Mutating a minibinder against a Myxococcia MPN domain-containing protein

The target was an MPN domain-containing protein from Myxococcia, possibly a single domain of it.

Target sequence: MRPPPAPEAKPGPGVNGRIEVNRALPPVVVPARVWNELRGHALETRPEECCGLLLGAEMGRFELAERCRNEMTRLNREDPATYPRSGGEGFHMNEVDYVRIQEQAKSQGLQVAGVYHSHVGAGAYFSELDQAFALQPLFPFPDADHVVISVVEPGVRDLAVFRRVPGTRDFEGRALAPGTP

Starting minibinder: MPPYGFGAGVPLPDEAIRVLAANHLRSIARRAAAGEGIDPPEAYREQVEDVLRANPLATRRQRRILRALVEEYARTGDAERTLALLDRLMRER

Here is the predicted structure of the unmutated complex.
């Protein structure tokens, strides 16, 4: 049995519902190359969800994007009792990929600042399942922000970033935006 | 749902253990320094045991390392000291 979680500020959308972008907050700006890579990865991977890591010199900055394989379709096929969702409905980031990427980032003076995935046929919100993923025991990147890419015909509709509110199990969403040059 | 960081049916490299353990210990240290609260040793123990339960292909060495970290953190309450132990254990193999 797990110990009870630390007292939360309040049960809110993060417990029973999705967290939406707060348009009153400034967007998080990324270089155009990162913006284009995220959108391209999501489009190339549909109808499955894509996933990967965002690297930066410090937390809160996304300077490079690195793709990871989504293992969910394979896991669903091999063990549907444990993994009832396919890659079209969820993601499982290949661990060899994220270990490799973290090692490469370290050699470049970068760290893993974010984890991204796409929603196929849905908006860029942070669902209850996305929150459970981010809060799971020994999640490899406990300080990382979470980026969601919405892919809805005819293409990428929206990108958002969700940041853990310090000292809570809650998240706050902001828009992601491309840099000018 | 199995914890992330240990794939079912796939042996993990020792460096995946380093990623899991080091990133969590650094997060605990950062949160303590920032006054944001920290995971108590009992919570850390449960998280480690959940991961080990979900990943039957973890090697004897990997299990020993993770459990040694649990015991050190339980003894000291000190994430930075526990991170130093991790660094030593990883070098020994």
């Amino acid at each position: 049995m797990r110990p009870p979680p630390a007292p939360e500020a309040k049960p809110g959308p993060g417990v029973n519902g999705r967290i939406e972008v707060n348009r009153a907050l400034p967007p998080v700006v990324v270089p155009a190359r990162v913006w284009n890579e995220l959108r391209g990865h999501a489009l190339e991977t549909r109808p499955e969800e894509c996933c990967g890591l965002l690297l930066g010199a410090e937390m809160g900055r996304f300077e490079l994007a690195e793709r990871c394989r989504n293992e969910m379709t394979r896991l669903n096929r091999e063990d549907p009792a444990t993994y009832p969702r396919s890659g079209g409905e969820g993601f499982h980031m290949n661990e060899v990929d994220y270990v490799r990427i973290q090692e490469q980032a370290k050699s470049q003076g970068l760290q893993v600042a974010g984890v991204y995935h796409s929603h196929v046929g849905a908006g860029a919100y942070f669902s209850e399942l996305d929150q459970a993923f981010a809060l799971q025991p020994l999640f490899p990147f406990p300080d990382a922000d979470h980026v969601v890419i919405s892919v809805v015909e005819p293409g990428v509709r929206d990108l958002a970033v969700f940041r853990r509110v310090p000292g809570t199990r809650d998240f706050e969403g902001r828009a992601l935006a491309p840099g000018t040059p | 749902m199995p914890p992330y960081g240990f794939g079912a049916g796939v042996p993990l490299p020792d460096e995946a253990i380093r990623v899991l353990a080091a990133n969590h210990l650094r997060s605990i240290a950062r949160r303590a320094a920032a006054g944001e609260g920290i995971d108590p040793p009992e919570a850390y123990r449960e998280q480690v045991e959940d991961v080990l339960r979900a990943n039957p292909l973890a090697t004897r060495r990997q299990r020993r390392i993770l459990r040694a970290l649990v015991e050190e953190y339980a003894r000291t309450g000190d994430a930075e000291r526990t991170l130093a132990l991790l660094d030593r254990l990883m070098r020994e193999r």

All structures and binding outcomes here were predicted by a computer model, and none was measured.

1. The first variant put tryptophan in place of Tyr4, asparagine in place of Leu12 and histidine in place of Asp50, and the model found it about as likely to bind as the starting design, which remained the incumbent. Tryptophan kept tyrosine's contact with the target's Phe133 and Phe139 but lost its hydrogen bonds. Asn12 gave up leucine's contact with target Glu95, while His50 rested on target Pro137 as aspartate had.

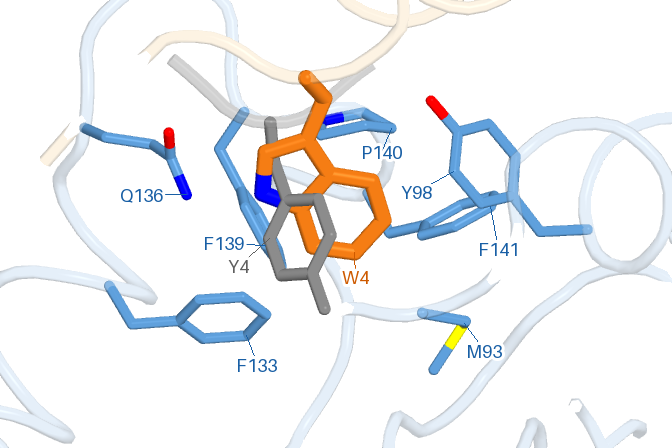
Tryptophan in place of Tyr4 near target Tyr98, Phe133 and Phe139, with the old side chain gray, the new one orange and target residues blue. The close-ups each come from a single predicted structure, whose polar contacts are dashed; the text counts only contacts that most of the models share.

2. With tyrosine in place of Ala8 and asparagine in place of Ser27, predicted binding became far less likely. Ala8 had touched the target's Tyr83, and Ser27, in the binder's first helix, had lain against target Pro142 and hydrogen-bonded to Asp143. Both replacements were bulkier, but the model could not place the variant reliably, leaving the cause open.

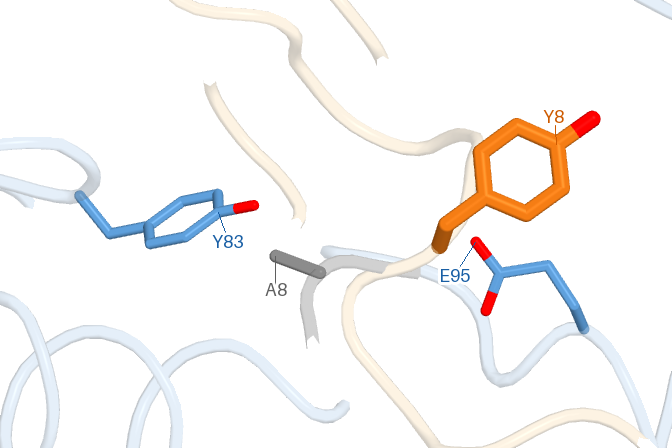
Tyrosine in place of Ala8, with target Tyr83 and Glu95.

3. Tryptophan in place of Tyr4, now with arginine in place of Pro11, was more likely to bind, by the model, and became the incumbent. Trp4 retained only the target's Phe133, and neither residue at position 11 made a lasting contact. The benefit may have come from a rearranged N-terminal loop, in which the binder's Phe6 reached target Gln136 and Pro140, and its Val10 reached target Leu75.

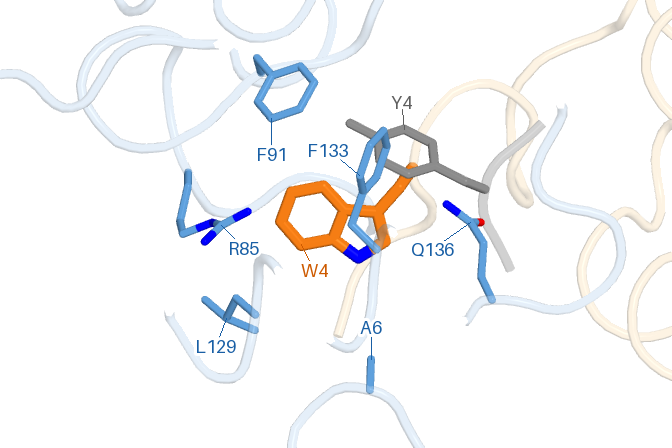
Tryptophan in place of Tyr4 near target Phe133 and Gln136, with the old binder laid onto the new pose.

4. Leucine in place of both Pro2 and Gly5, plus arginine in place of Val19, left the binder far less likely to bind in the model. The leucines only grazed the target. Val19 had nestled against the target's Tyr98, Val99 and Gln102, and arginine traded Tyr98 and Val99 for a salt bridge to Glu103. The pose moved and the binder's Phe6 lost contacts, so the new charge pair apparently could not offset the combined disruption.

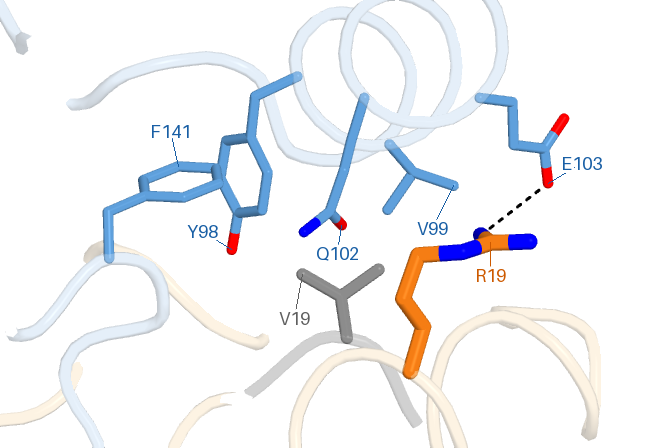
Arginine in place of Val19, with target Tyr98, Val99, Gln102 and Glu103.

5. Arginine in place of Val10, alone, made binding less likely, by the model. Valine had sat against the target's Leu75 and Tyr83. Arginine left that hydrophobic patch and brought its positive charge near target Arg74, probably a poor exchange on both counts.

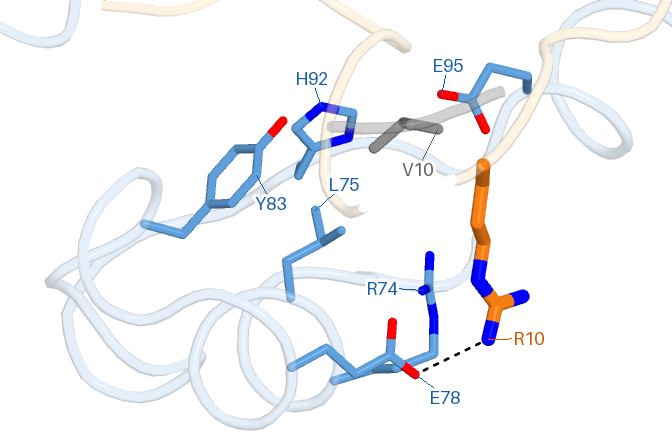
Arginine in place of Val10, with target Arg74, Leu75 and Tyr83.

6. Alanine in place of Val10 was also predicted to be less likely to bind. Its methyl group no longer reached the target's Leu75 or Tyr83, and the pose changed. As with arginine, the binder's Ala8 lost its backbone hydrogen bond to Tyr83. Since alanine carries no charge, losing hydrophobic contact seemed enough to do harm.

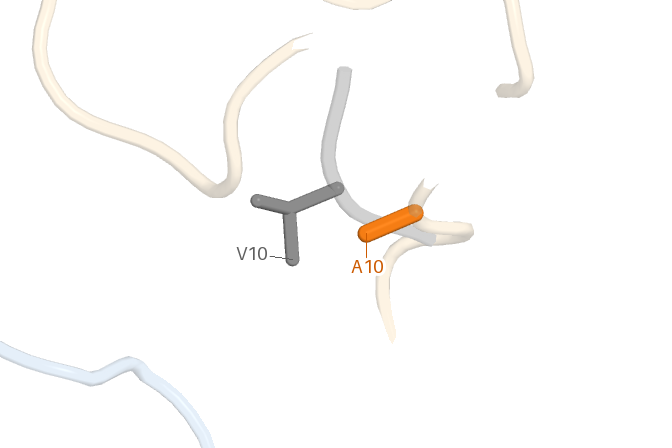
Alanine in place of Val10, with the old binder laid onto the new pose and no target residue near enough to draw.

7. Lysine in place of Arg18, glutamine in place of Arg30 and glutamate in place of Asp50 left the modelled likelihood of binding essentially unchanged, and the incumbent stayed. The salt bridges from Arg18 to target Glu103 and from Arg30 to target Asp143 disappeared, while Glu50 still touched target Pro137. The binder's Arg31 took over the pairing with Asp143, which may have compensated.

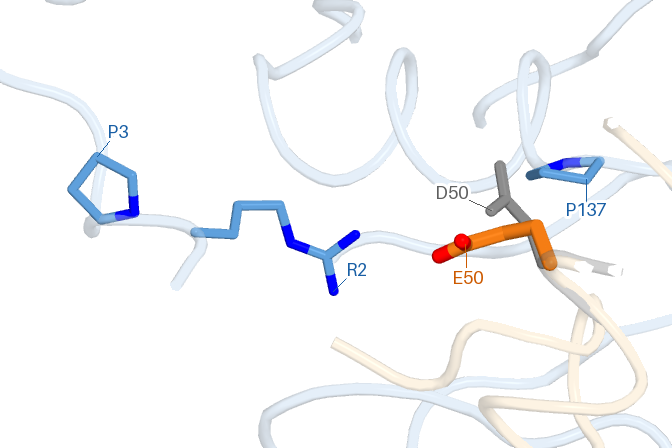
Glutamate in place of Asp50, with target Arg2, Pro3 and Pro137.

8. The model judged a variant with glutamate in place of Ser27 and valine in place of Arg30 far less likely to bind. It gave no dependable structure, but both original residues had engaged the target's Asp143. Glutamate would set a negative charge beside that aspartate just as valine removed a positive one, a plausible source of repulsion.

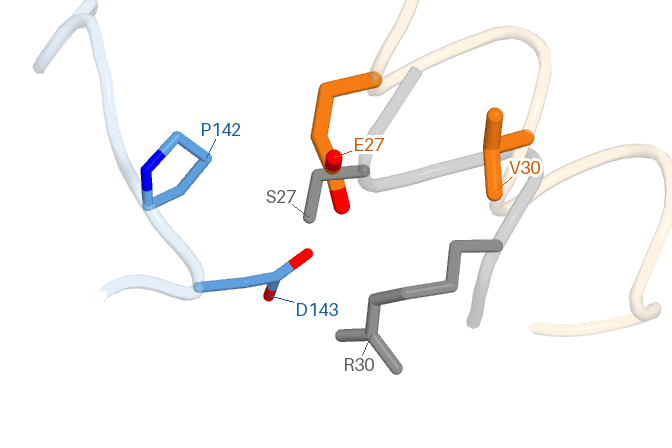
Glutamate in place of Ser27 and valine in place of Arg30, with target Pro142 and Asp143.

9. Tyrosine in place of Ala8 with alanine in place of Val19 was about as likely to bind, by the model, and was not kept. Position 8 retained its hydrogen bond to target Tyr83, which used the backbone and so needed no particular side chain. Ala19 lost the target's Tyr98 and Val99 and only brushed Gln102. Tyrosine's tolerance here cast suspicion on Asn27 in variant 2, although the background differed.

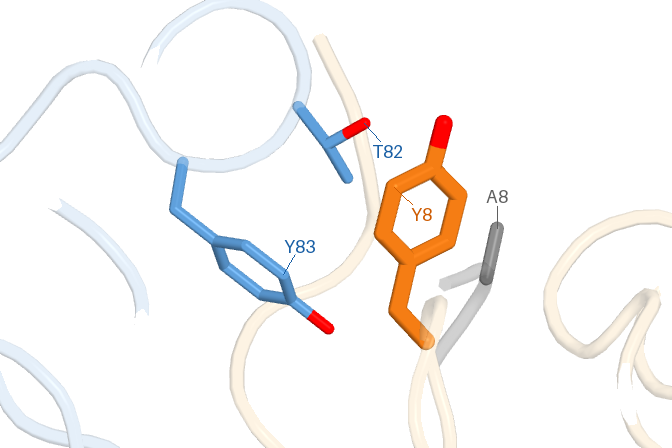
Tyrosine in place of Ala8, with target Thr82 and Tyr83.

10. Isoleucine in place of Val10 gave a new incumbent, predicted to be more likely to bind. It kept valine's contacts with the target's Leu75 and Tyr83 and added His92. Read alongside arginine and alanine, this suggested that the patch rewarded a branched hydrophobic side chain long enough to fill it.

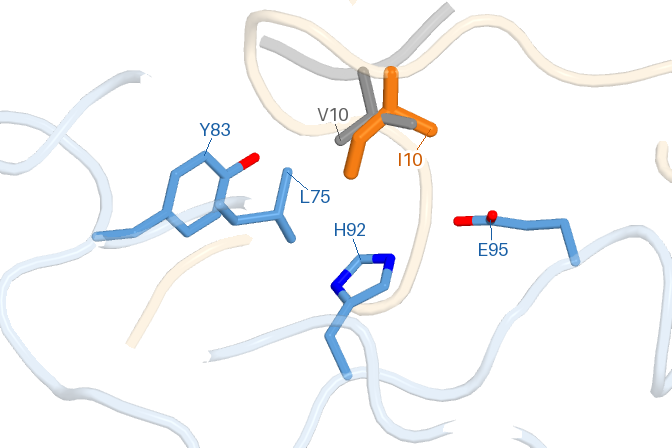
Isoleucine in place of Val10, with target Leu75, Tyr83 and His92.

11. Lysine in place of both Trp4 and Gly9, with leucine in place of Ala79, was more likely to bind in the model, and all three mutations were carried forward. Trp4 had by then lain against the target's Phe133, Gln136, Phe139 and Pro140, whereas Lys4 held no consistent contact. Lys9 skimmed target Asp79 and Thr82, and position 79 of the binder's fourth helix stayed off the interface. The pose shifted, and the contacts did not explain the gain.

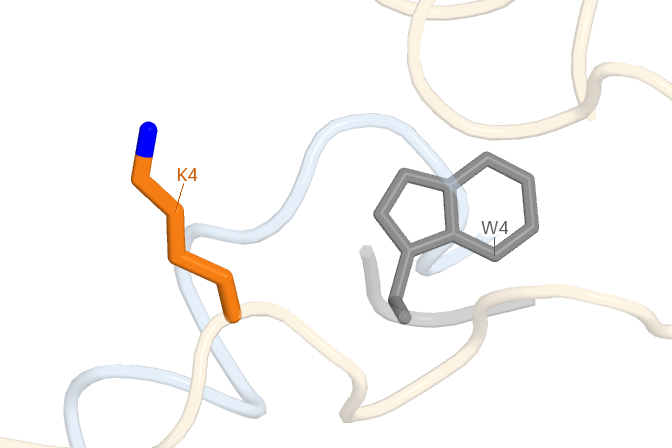
Lysine in place of Trp4, with the old binder laid onto the new pose and no target residue near enough to draw.

12. Alanine in place of Pro13 and glutamine in place of His24 lowered the predicted likelihood of binding. Glutamine kept histidine's contacts with the target's Phe139 backbone and Pro142, and added hydrogen bonds to the Gln136 and Pro137 backbones. However, the binder's Gln47 lost its own bond to Pro137, and its Leu12 and Ala13 drew away from target Glu95. Those losses may have outweighed the extra bonds.

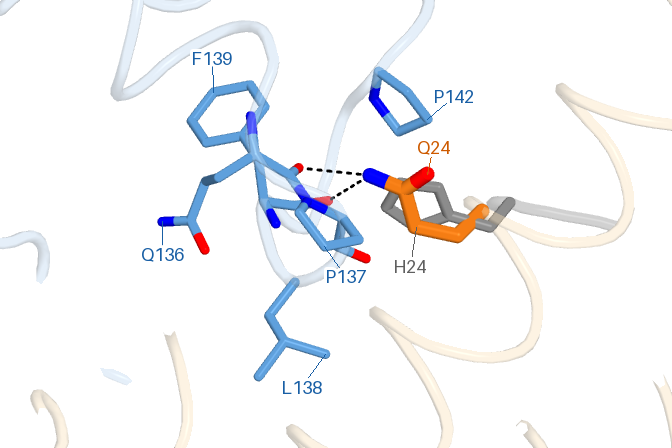
Glutamine in place of His24, with target Gln136, Pro137, Phe139 and Pro142.

13. With arginine in place of Met1, valine in place of Phe6 and glutamate in place of Ser27, the binder was far less likely to bind, by the model, and could not be positioned with confidence. Met1 had made no lasting contact, but Phe6 had leaned on the target's Phe133 and Gln136. Losing that ring could have hurt, as could placing glutamate beside target Asp143 again.

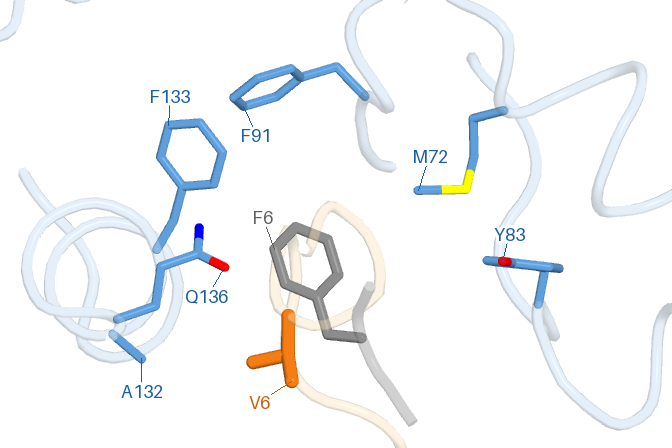
Valine in place of Phe6, with target Tyr83, Phe133 and Gln136.

14. The model rated leucine in place of Gly5 with serine in place of Pro13 more likely to bind, and this variant became the incumbent. Proline, which cannot donate a hydrogen bond, had merely rested on the target's Glu95, whereas serine bonded to it through both backbone and side chain. Leu5 made only glancing contacts, but the binder's Met1 settled on target Leu129 and its Pro2 on target Pro84 and Arg85. Either mutation could have contributed.

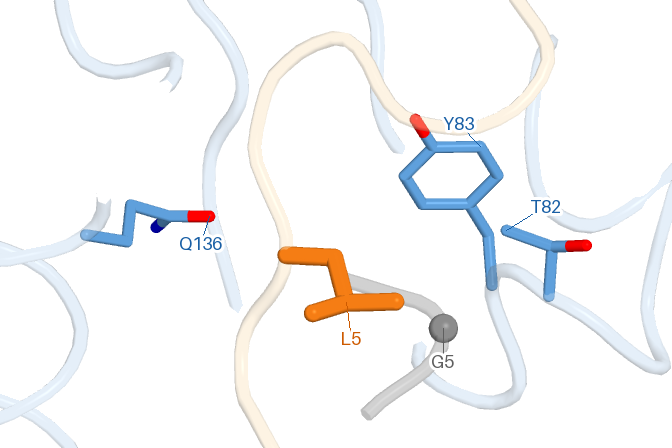
Leucine in place of Gly5 near target Thr82, Tyr83 and Gln136, with the old binder laid onto the new pose.

15. Alanine in place of Val19, this time alone, was less likely to bind according to the model. Valine had contacted the target's Gln102 and Phe141, while alanine scarcely reached Gln102, and the binder's Pro2 and Pro3 let go of target Arg85. Valine's bulk seemed useful here, though its loss had been tolerated in variant 9, with a different background and an accompanying mutation.

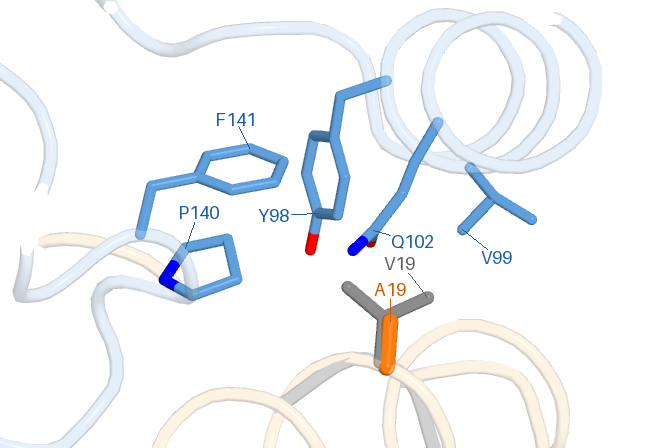
Alanine in place of Val19, with target Tyr98, Val99, Gln102 and Phe141.

16. Predicted binding became less likely with lysine in place of Arg31 and arginine in place of Asn55. Arg31 had lain against the target's Arg164 despite their like charges, as the flat ends of arginines can, while lysine kept the charge without the contact. Arg55 touched target Leu138 as asparagine had. The binder's Met1 and Pro2 also lost their contacts, so the cause was unclear.

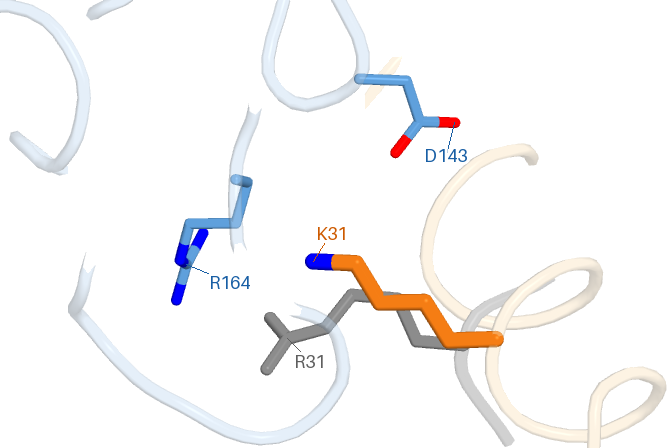
Lysine in place of Arg31, with target Asp143 and Arg164.

17. Methionine in place of Leu12 was less likely to bind, by the model. Leucine had brushed the target's Glu95, and methionine added only faint contact with Tyr98 and Leu138. The binder's Leu5 and Phe6 gained contacts, but its Met1 and Pro2 again came loose, suggesting that the loop was sensitive to changes several residues away.

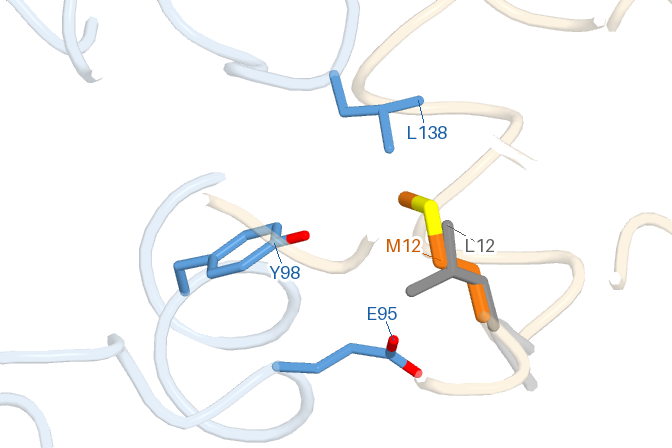
Methionine in place of Leu12, with target Glu95, Tyr98 and Leu138.

Variant 14 was the best overall, with a confidently modelled interface, and was predicted to be far more likely to bind than the starting design. It carried Lys4, Leu5, Lys9, Ile10, Arg11, Ser13 and Leu79.

Final sequence: MPPKLFGAKIRLSDEAIRVLAANHLRSIARRAAAGEGIDPPEAYREQVEDVLRANPLATRRQRRILRALVEEYARTGDLERTLALLDRLMRER

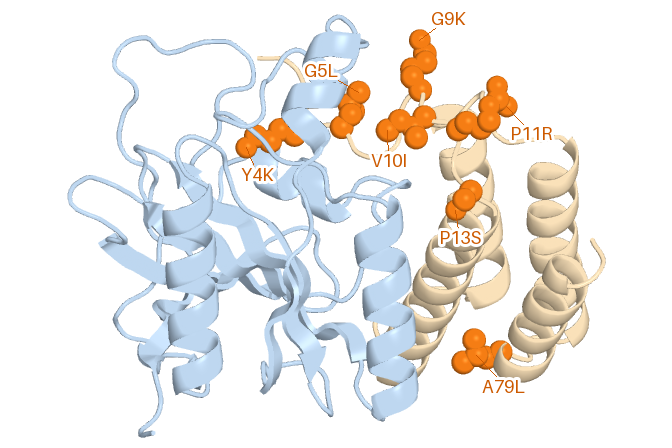
The final complex, with the target pale blue, the binder pale orange and side chains that differ from the start as orange spheres.

The predictions favored an N-terminal loop with isoleucine at position 10, against the target's Leu75, Tyr83 and His92, the clearest gain from a single mutation. In the final model, the binder's Phe6 filled the largely aromatic site around target Tyr98, Phe133 and Phe139, its Lys4 paired with target Asp130, and its Ser13 hydrogen-bonded to target Glu95, though none of these was tested alone.

Along the first helix, the predictions favored keeping a compact hydrophobic residue at 19, against target Gln102 and Phe141, histidine at 24, bonding to the target backbone, and a small hydrogen-bond donor at 27, with a positive charge nearby, facing target Asp143. The binder's Leu20 and Val51, never varied, covered target Leu138. The model disfavored alanine or arginine at position 10, and every variant that enlarged Ser27 fared far worse, although each carried other mutations too.